# Design review: a minibinder against an Enterobacteriaceae periplasmic protein

Target, a periplasmic protein from Enterobacteriaceae: MKKLMIAITLATVAAAPAHAINAKYREQLERSGCNEMNAGQGCDIHKTKAQNAAEAKKSQNFSKFAGTYSVFLRNGQRIGNKIIVVKPHEVRYNGHLAERPRVVNGVLLFSVQEAQFSITSTHGNELGTWFNDANDTGGTIGR

Starting minibinder: NKIFRKLWKILDELADAPDDEEEQEKLLERLMAVVKELKNSPNETPDFRSEAKDLIQIVVSVFPEAAKKKFEKLAAKIQ

However plausible, the structures and binding effects described here were computed, not measured.

## Helices 1 and 3 against the target's strands

The p.Trp8Tyr variant was predicted to bind more weakly than the template, at this point the starting design. In binder helix 1, Trp8 lay against target strand residues Gln116, Phe117, Ser118, Thr129, Trp130 and Phe131. Tyrosine kept much of that packing but met Ser118 and Thr129 through hydrogen bonds instead. Those bonds, and new contacts from helix 3, apparently could not replace the broad indole ring.

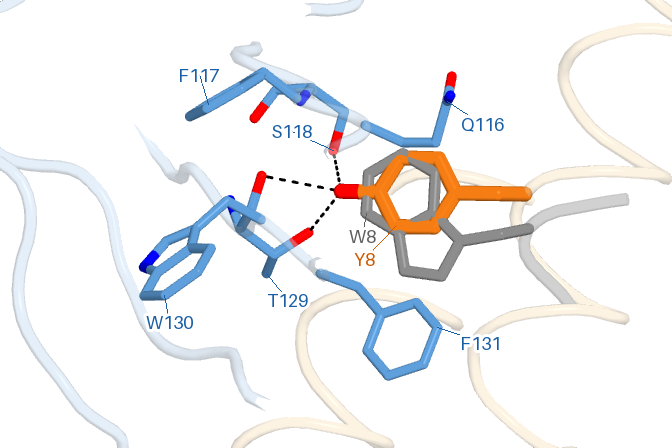
The p.Trp8Tyr site, with the old side chain in gray, the new one in orange, and target residues Gln116 to Ser118 and Thr129 to Phe131 in blue. Only one of the repeated predictions is pictured each time, with dashes for its possible hydrogen bonds; the discussion ignores those that don't recur across predictions.

With p.Leu55Glu installed, the design was modelled as an inferior binder. Leu55, in binder helix 3, only grazed target Thr129, and glutamate found no lasting partner. Binder Trp8 also lost its packing against Thr129, and binder Asp12 its salt bridge to target Arg100. A charge at this hydrophobic position may have disturbed how the helices sat.

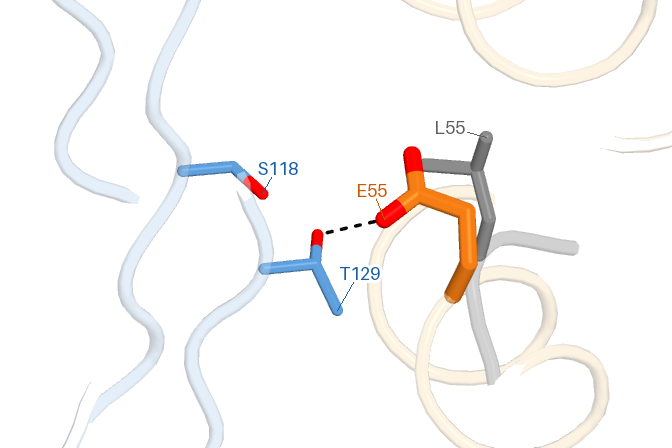
The p.Leu55Glu substitution beside target Ser118 and Thr129.

## Helix 1 and the charged target residues along it

The p.Asp12Leu substitution was predicted to enhance affinity, and this variant became the template. Binder Asp12 had formed salt bridges with target Arg100 and Arg102, which leucine gave up to rest against target Gln116. Binder Phe4 gained contact with target Arg74, while binder Arg5 reached target Phe131 and paired with Asp136. Extending the nonpolar surface one turn from Trp8 seemed worth more than the ion pairs, which must compete with water.

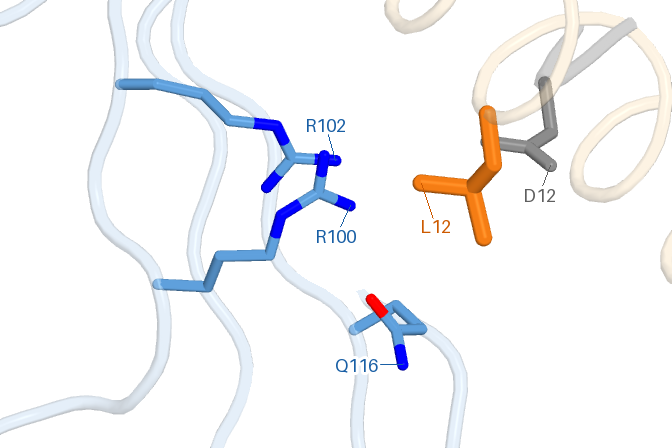
The p.Asp12Leu substitution with target Arg100, Arg102 and Gln116.

The modelled grip of the p.Asn1Thr/p.Asp16Thr variant loosened sharply. At the binder's N terminus, threonine still hydrogen-bonded to target Asp136 and also lay against it. In helix 1, Thr16 lost the aspartate's salt bridge to target Arg100, and neighbouring Ala15 came away from target Val104. The missing charge was a plausible cause, although the substitutions were not separated.

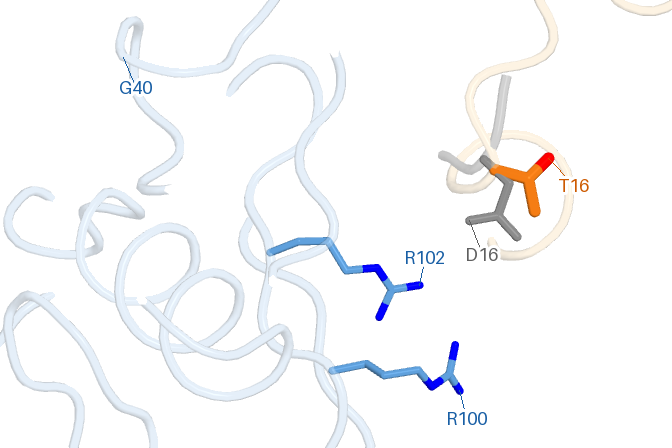
The p.Asp16Thr substitution with target Gly40, Arg100 and Arg102.

## The hydrophobic face and the loop after helix 3

The p.Leu11Phe/p.Ile58Asp variant was expected to bind far more weakly than the template. Binder Leu11 had rested on target Leu109, and binder Ile58 on target Val107, Thr120, Leu127 and Thr129. The variant could not be placed reliably, so its contacts were unknown. A carboxylate on that largely nonpolar patch, crowding by the larger ring, or both could have been responsible.

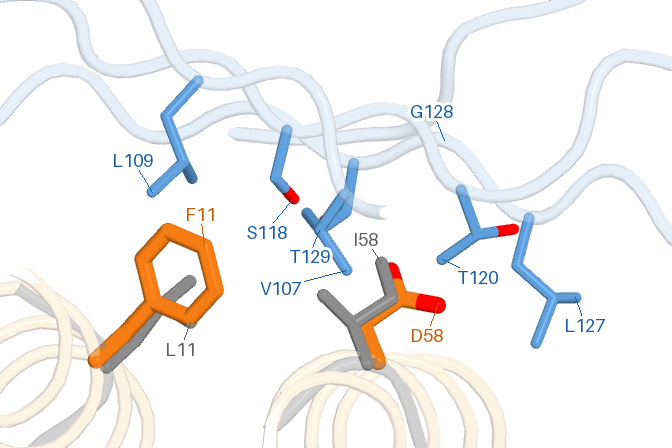
The p.Leu11Phe/p.Ile58Asp variant laid onto the template's pose, with target residues including Val107, Leu109, Thr120, Leu127 and Thr129.

With p.Pro64Glu in place, the prediction was for a much poorer binder. Neither residue at this binder loop position held a stable target contact. Nearby binder residues Val62, Glu65 and Lys69 gained contacts with target Asn105, while binder Arg5 lost target Phe131 and Asp136. Proline restricts the backbone, so removing it may have let the loop rearrange and the binder shift.

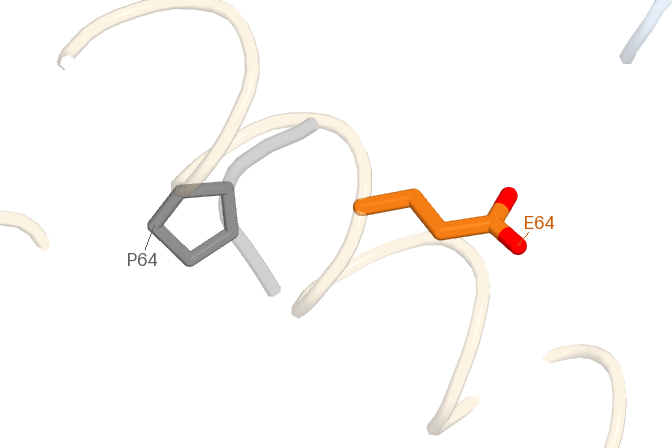
The p.Pro64Glu site, with the template laid onto the new pose and no target residue near enough to draw.

The p.Leu55Ala substitution was computed to reduce affinity greatly. In this template, binder Leu55 sat against target Thr129, whereas the alanine variant had no dependable placement. Together with the glutamate result, this suggested that leucine's hydrophobic bulk mattered, perhaps as support for the binder's own fold.

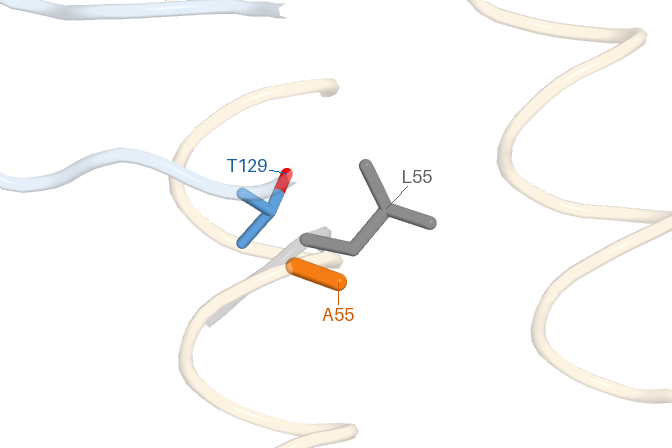
The p.Leu55Ala substitution next to target Thr129.

## The ends of the helices and the adjoining loops

The predicted grip of the p.Phe48Thr/p.Ser61Ala variant tightened, and both helix 3 substitutions were carried forward. Binder position 48 had no persistent target contact before or after. Binder Ser61 had brushed target Asn105, Val107 and Thr120, and alanine stayed in light contact with Asn105 and Val107. Binder Ala15 lost its contact with target Val104. These contacts did not explain the gain, and neither substitution could be credited alone.

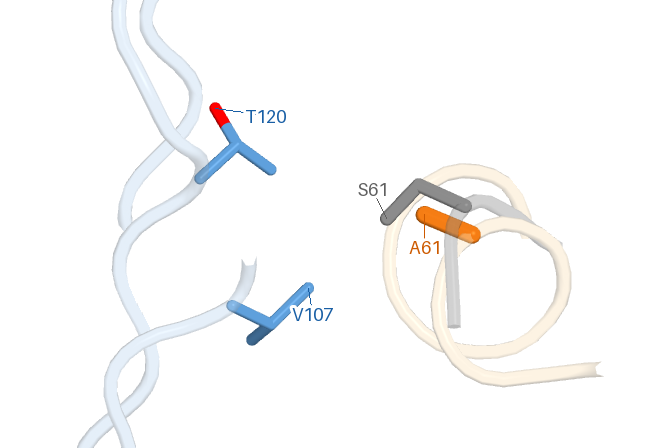
The p.Ser61Ala substitution with target Val107 and Thr120.

Weaker binding than the template's was predicted for p.Asn1His/p.Asp19Glu. Histidine preserved the backbone hydrogen bond from binder position 1 to target Asp136. Binder loop residue Asp19 had paired with target Lys47, despite lying near the like charge of target Asp44, but the longer glutamate merely skimmed target Gly33. Losing the salt bridge may have been the cost, though histidine could also have contributed.

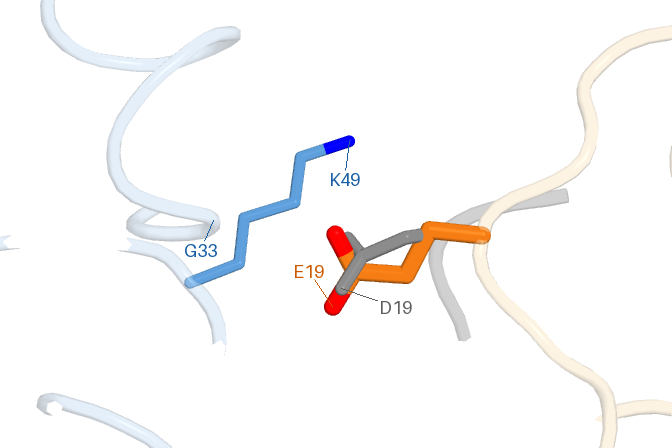
The p.Asp19Glu site with target Gly33 and Lys49, the template laid onto the new pose.

Carrying p.Val62Ala, the design was modelled as a superior binder and became the template. Val62, in binder helix 3, had leaned on target Val104 and Val107. Alanine shed those contacts but kept the backbone hydrogen bond to target Asn105, and binder Ile58 gained contact with target Gly128. The smaller side chain may have allowed the helix to settle closer to the strands.

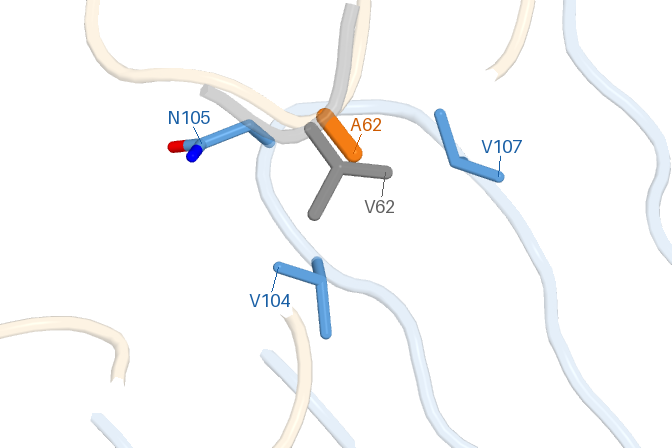
The p.Val62Ala substitution with target Val104, Asn105 and Val107.

The p.Asn1Ser substitution was predicted to be roughly affinity-neutral and was not kept. The binder's first residue went from a backbone hydrogen bond with target Asp136 to a glancing contact. Binder Arg5 lost packing against target Asp133, and binder Glu51 lost target Gly139. A new hydrogen bond between the backbones of binder Ala61 and target Gly106 may have offset these losses.

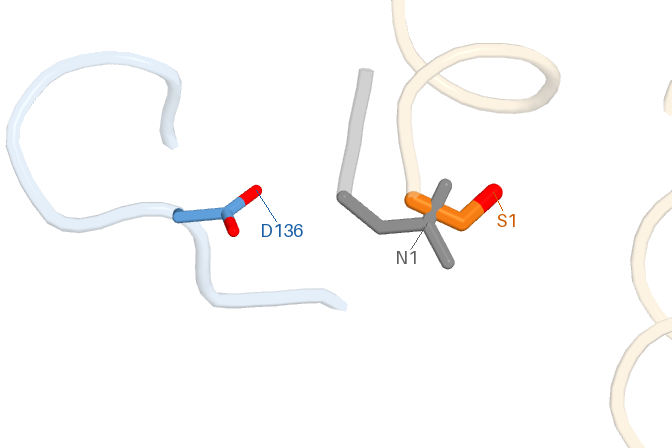
The p.Asn1Ser substitution beside target Asp136.

When p.Pro64Glu was made on the current template, the computed grip loosened. Both proline and glutamate made only marginal contact with target Asn105, while binder Asp19 lost its salt bridge to target Lys47. As before, an indirect effect through the shape of the loop seemed likelier than a local one.

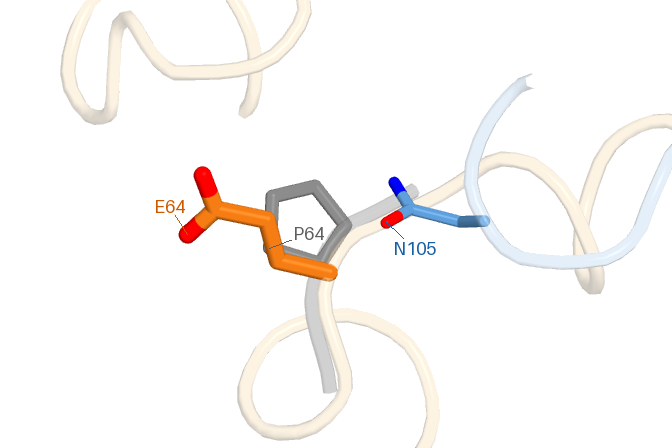
The p.Pro64Glu substitution near target Asn105.

The p.Asp16Glu/p.Pro46Asp variant was expected to bind less tightly than the template. Binder Glu16 preserved the salt bridge to target Arg100, and binder position 46, in helix 3, had no settled target contact in either form. Binder Asp19 left both its target partner Lys47 and the repulsive Asp44, and binder Glu51 lost its hydrogen bond to the target backbone at Gly139. Either the longer acid or the loss of proline might have shifted these contacts.

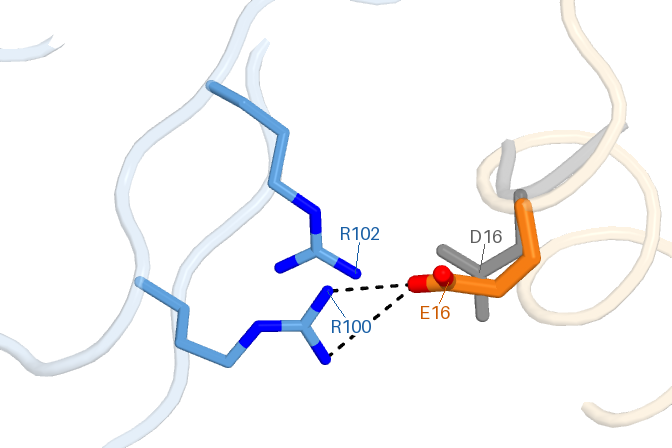
The p.Asp16Glu substitution with target Arg100 and Arg102.

## The strand surface beneath binder positions 8 and 58

With p.Trp8Met installed, the design was predicted to be a poorer binder. Of the target surface that tryptophan had covered, methionine retained only Gln116, and binder Glu51 also parted from target Gly139. Hydrophobicity alone appeared insufficient, since a flexible chain offers much less flat surface than an indole.

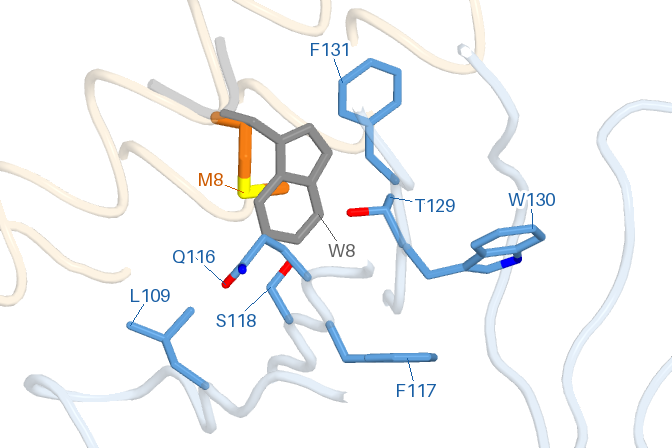
The p.Trp8Met substitution with target Leu109, Gln116 to Ser118 and Thr129 to Phe131.

For p.Trp8Val, the computed effect was a large loss of affinity. Valine reached target Gln116 and Phe131 but no longer Phe117, Ser118, Thr129 or Trp130. It was probably too short to span the strands, and its beta-branching may also have suited helix 1 poorly.

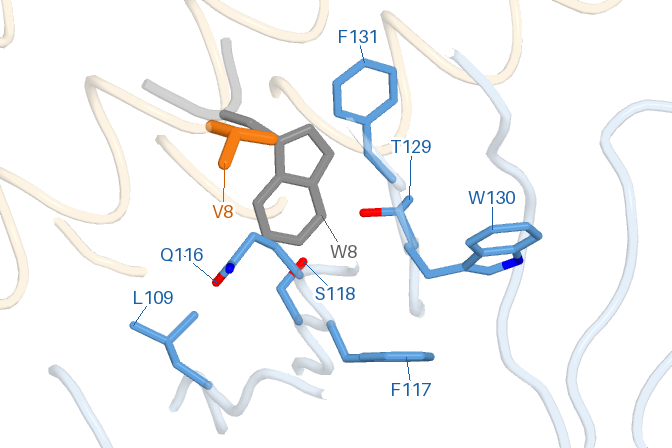
The p.Trp8Val substitution among target residues including Gln116, Ser118, Thr129 and Phe131.

The modelled hold of the p.Trp8Thr variant slackened greatly. No trustworthy bound arrangement emerged to compare with tryptophan's coverage of the strands. Threonine is small and branched like valine, and more polar, so it presumably shared the same shortcomings.

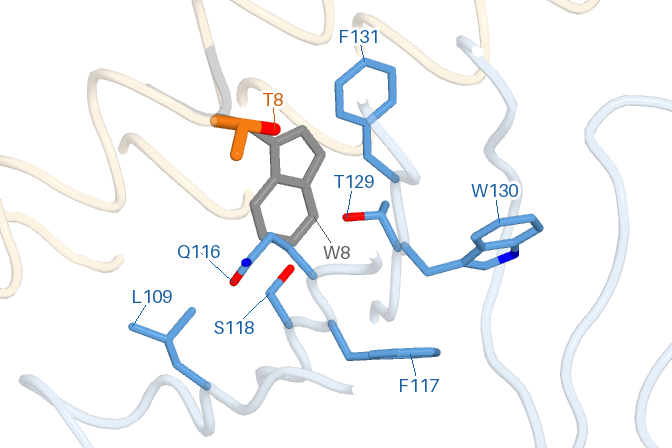
The p.Trp8Thr variant laid onto the template's pose, with target Leu109, Gln116 to Ser118 and Thr129 to Phe131.

The p.Ile58His/p.Ala61Leu variant was predicted to bind far more weakly than the template. Binder His58 kept isoleucine's contacts with target Thr120 and Leu127 to Thr129 but lost Val107. It added packing against target Ser118 and Ile119, with hydrogen bonds to Ser118 and the Leu127 backbone. Binder Leu61 pressed on Thr120, which alanine had only grazed, and binder Glu51 lost packing against target Gly139. Burying a polar ring, or wedging extra bulk under helix 3, may have outweighed the added contacts.

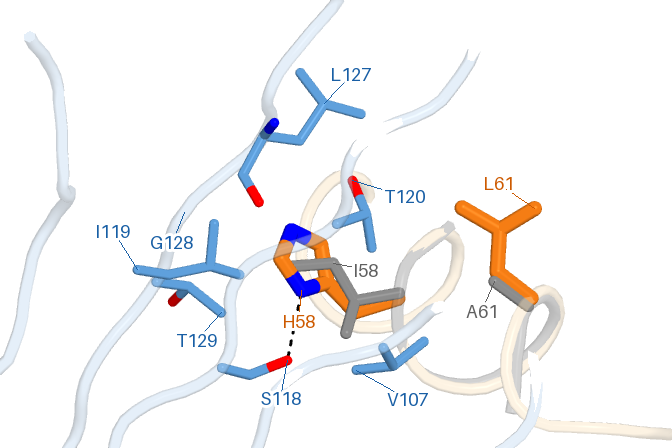
The p.Ile58His/p.Ala61Leu substitutions with target Val107, Ser118 to Thr120 and Leu127 to Thr129.

## The interface as a whole

The best design was p.Asp12Leu/p.Phe48Thr/p.Ser61Ala/p.Val62Ala, which had a confidently modelled interface and was predicted to bind far better than the start.

Final minibinder: NKIFRKLWKILLELADAPDDEEEQEKLLERLMAVVKELKNSPNETPDTRSEAKDLIQIVVAAFPEAAKKKFEKLAAKIQ

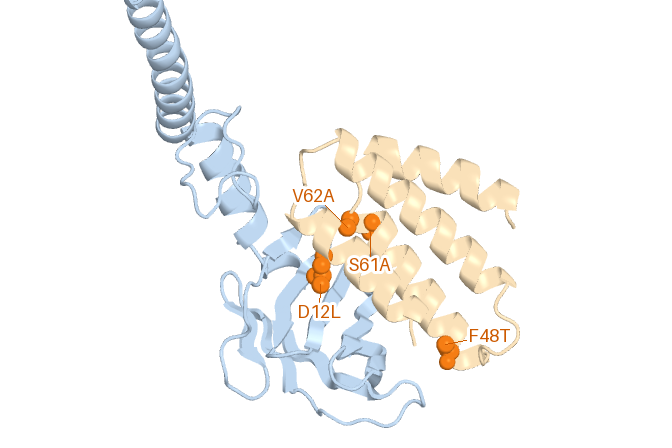
The final complex, with the target in pale blue, the binder in pale orange and side chains that differ from the start as orange spheres.

The predictions favored a binder that covered the target's strands with well-fitted nonpolar side chains. Binder Trp8 spanned target Gln116 to Ser118 and Thr129 to Phe131, and every replacement tried fared worse, the small branched ones most of all. Binder Ile58 covered the patch around target Val107 and Leu127, and binder Leu11 met target Leu109, although both were changed only in combinations. Leucine was preferred to aspartate at binder position 12, and to glutamate or alanine at 55. The end of helix 3 favored small residues, with alanine supported directly at 62 and only through paired substitutions at 61.

Around this core, the favored design kept salt bridges from binder Arg5 to target Asp133 and Asp136, and from binder Asp16, Asp19 and Glu51 to target Arg100, Lys47 and Arg74, respectively. The predictions argued against shrinking binder Trp8 or Leu55 and against replacing Pro64 with glutamate. Less certainly, they also disfavored altering binder Asp16 or Asp19, putting a polar or charged residue at 58, or adding bulk at 11 or 61.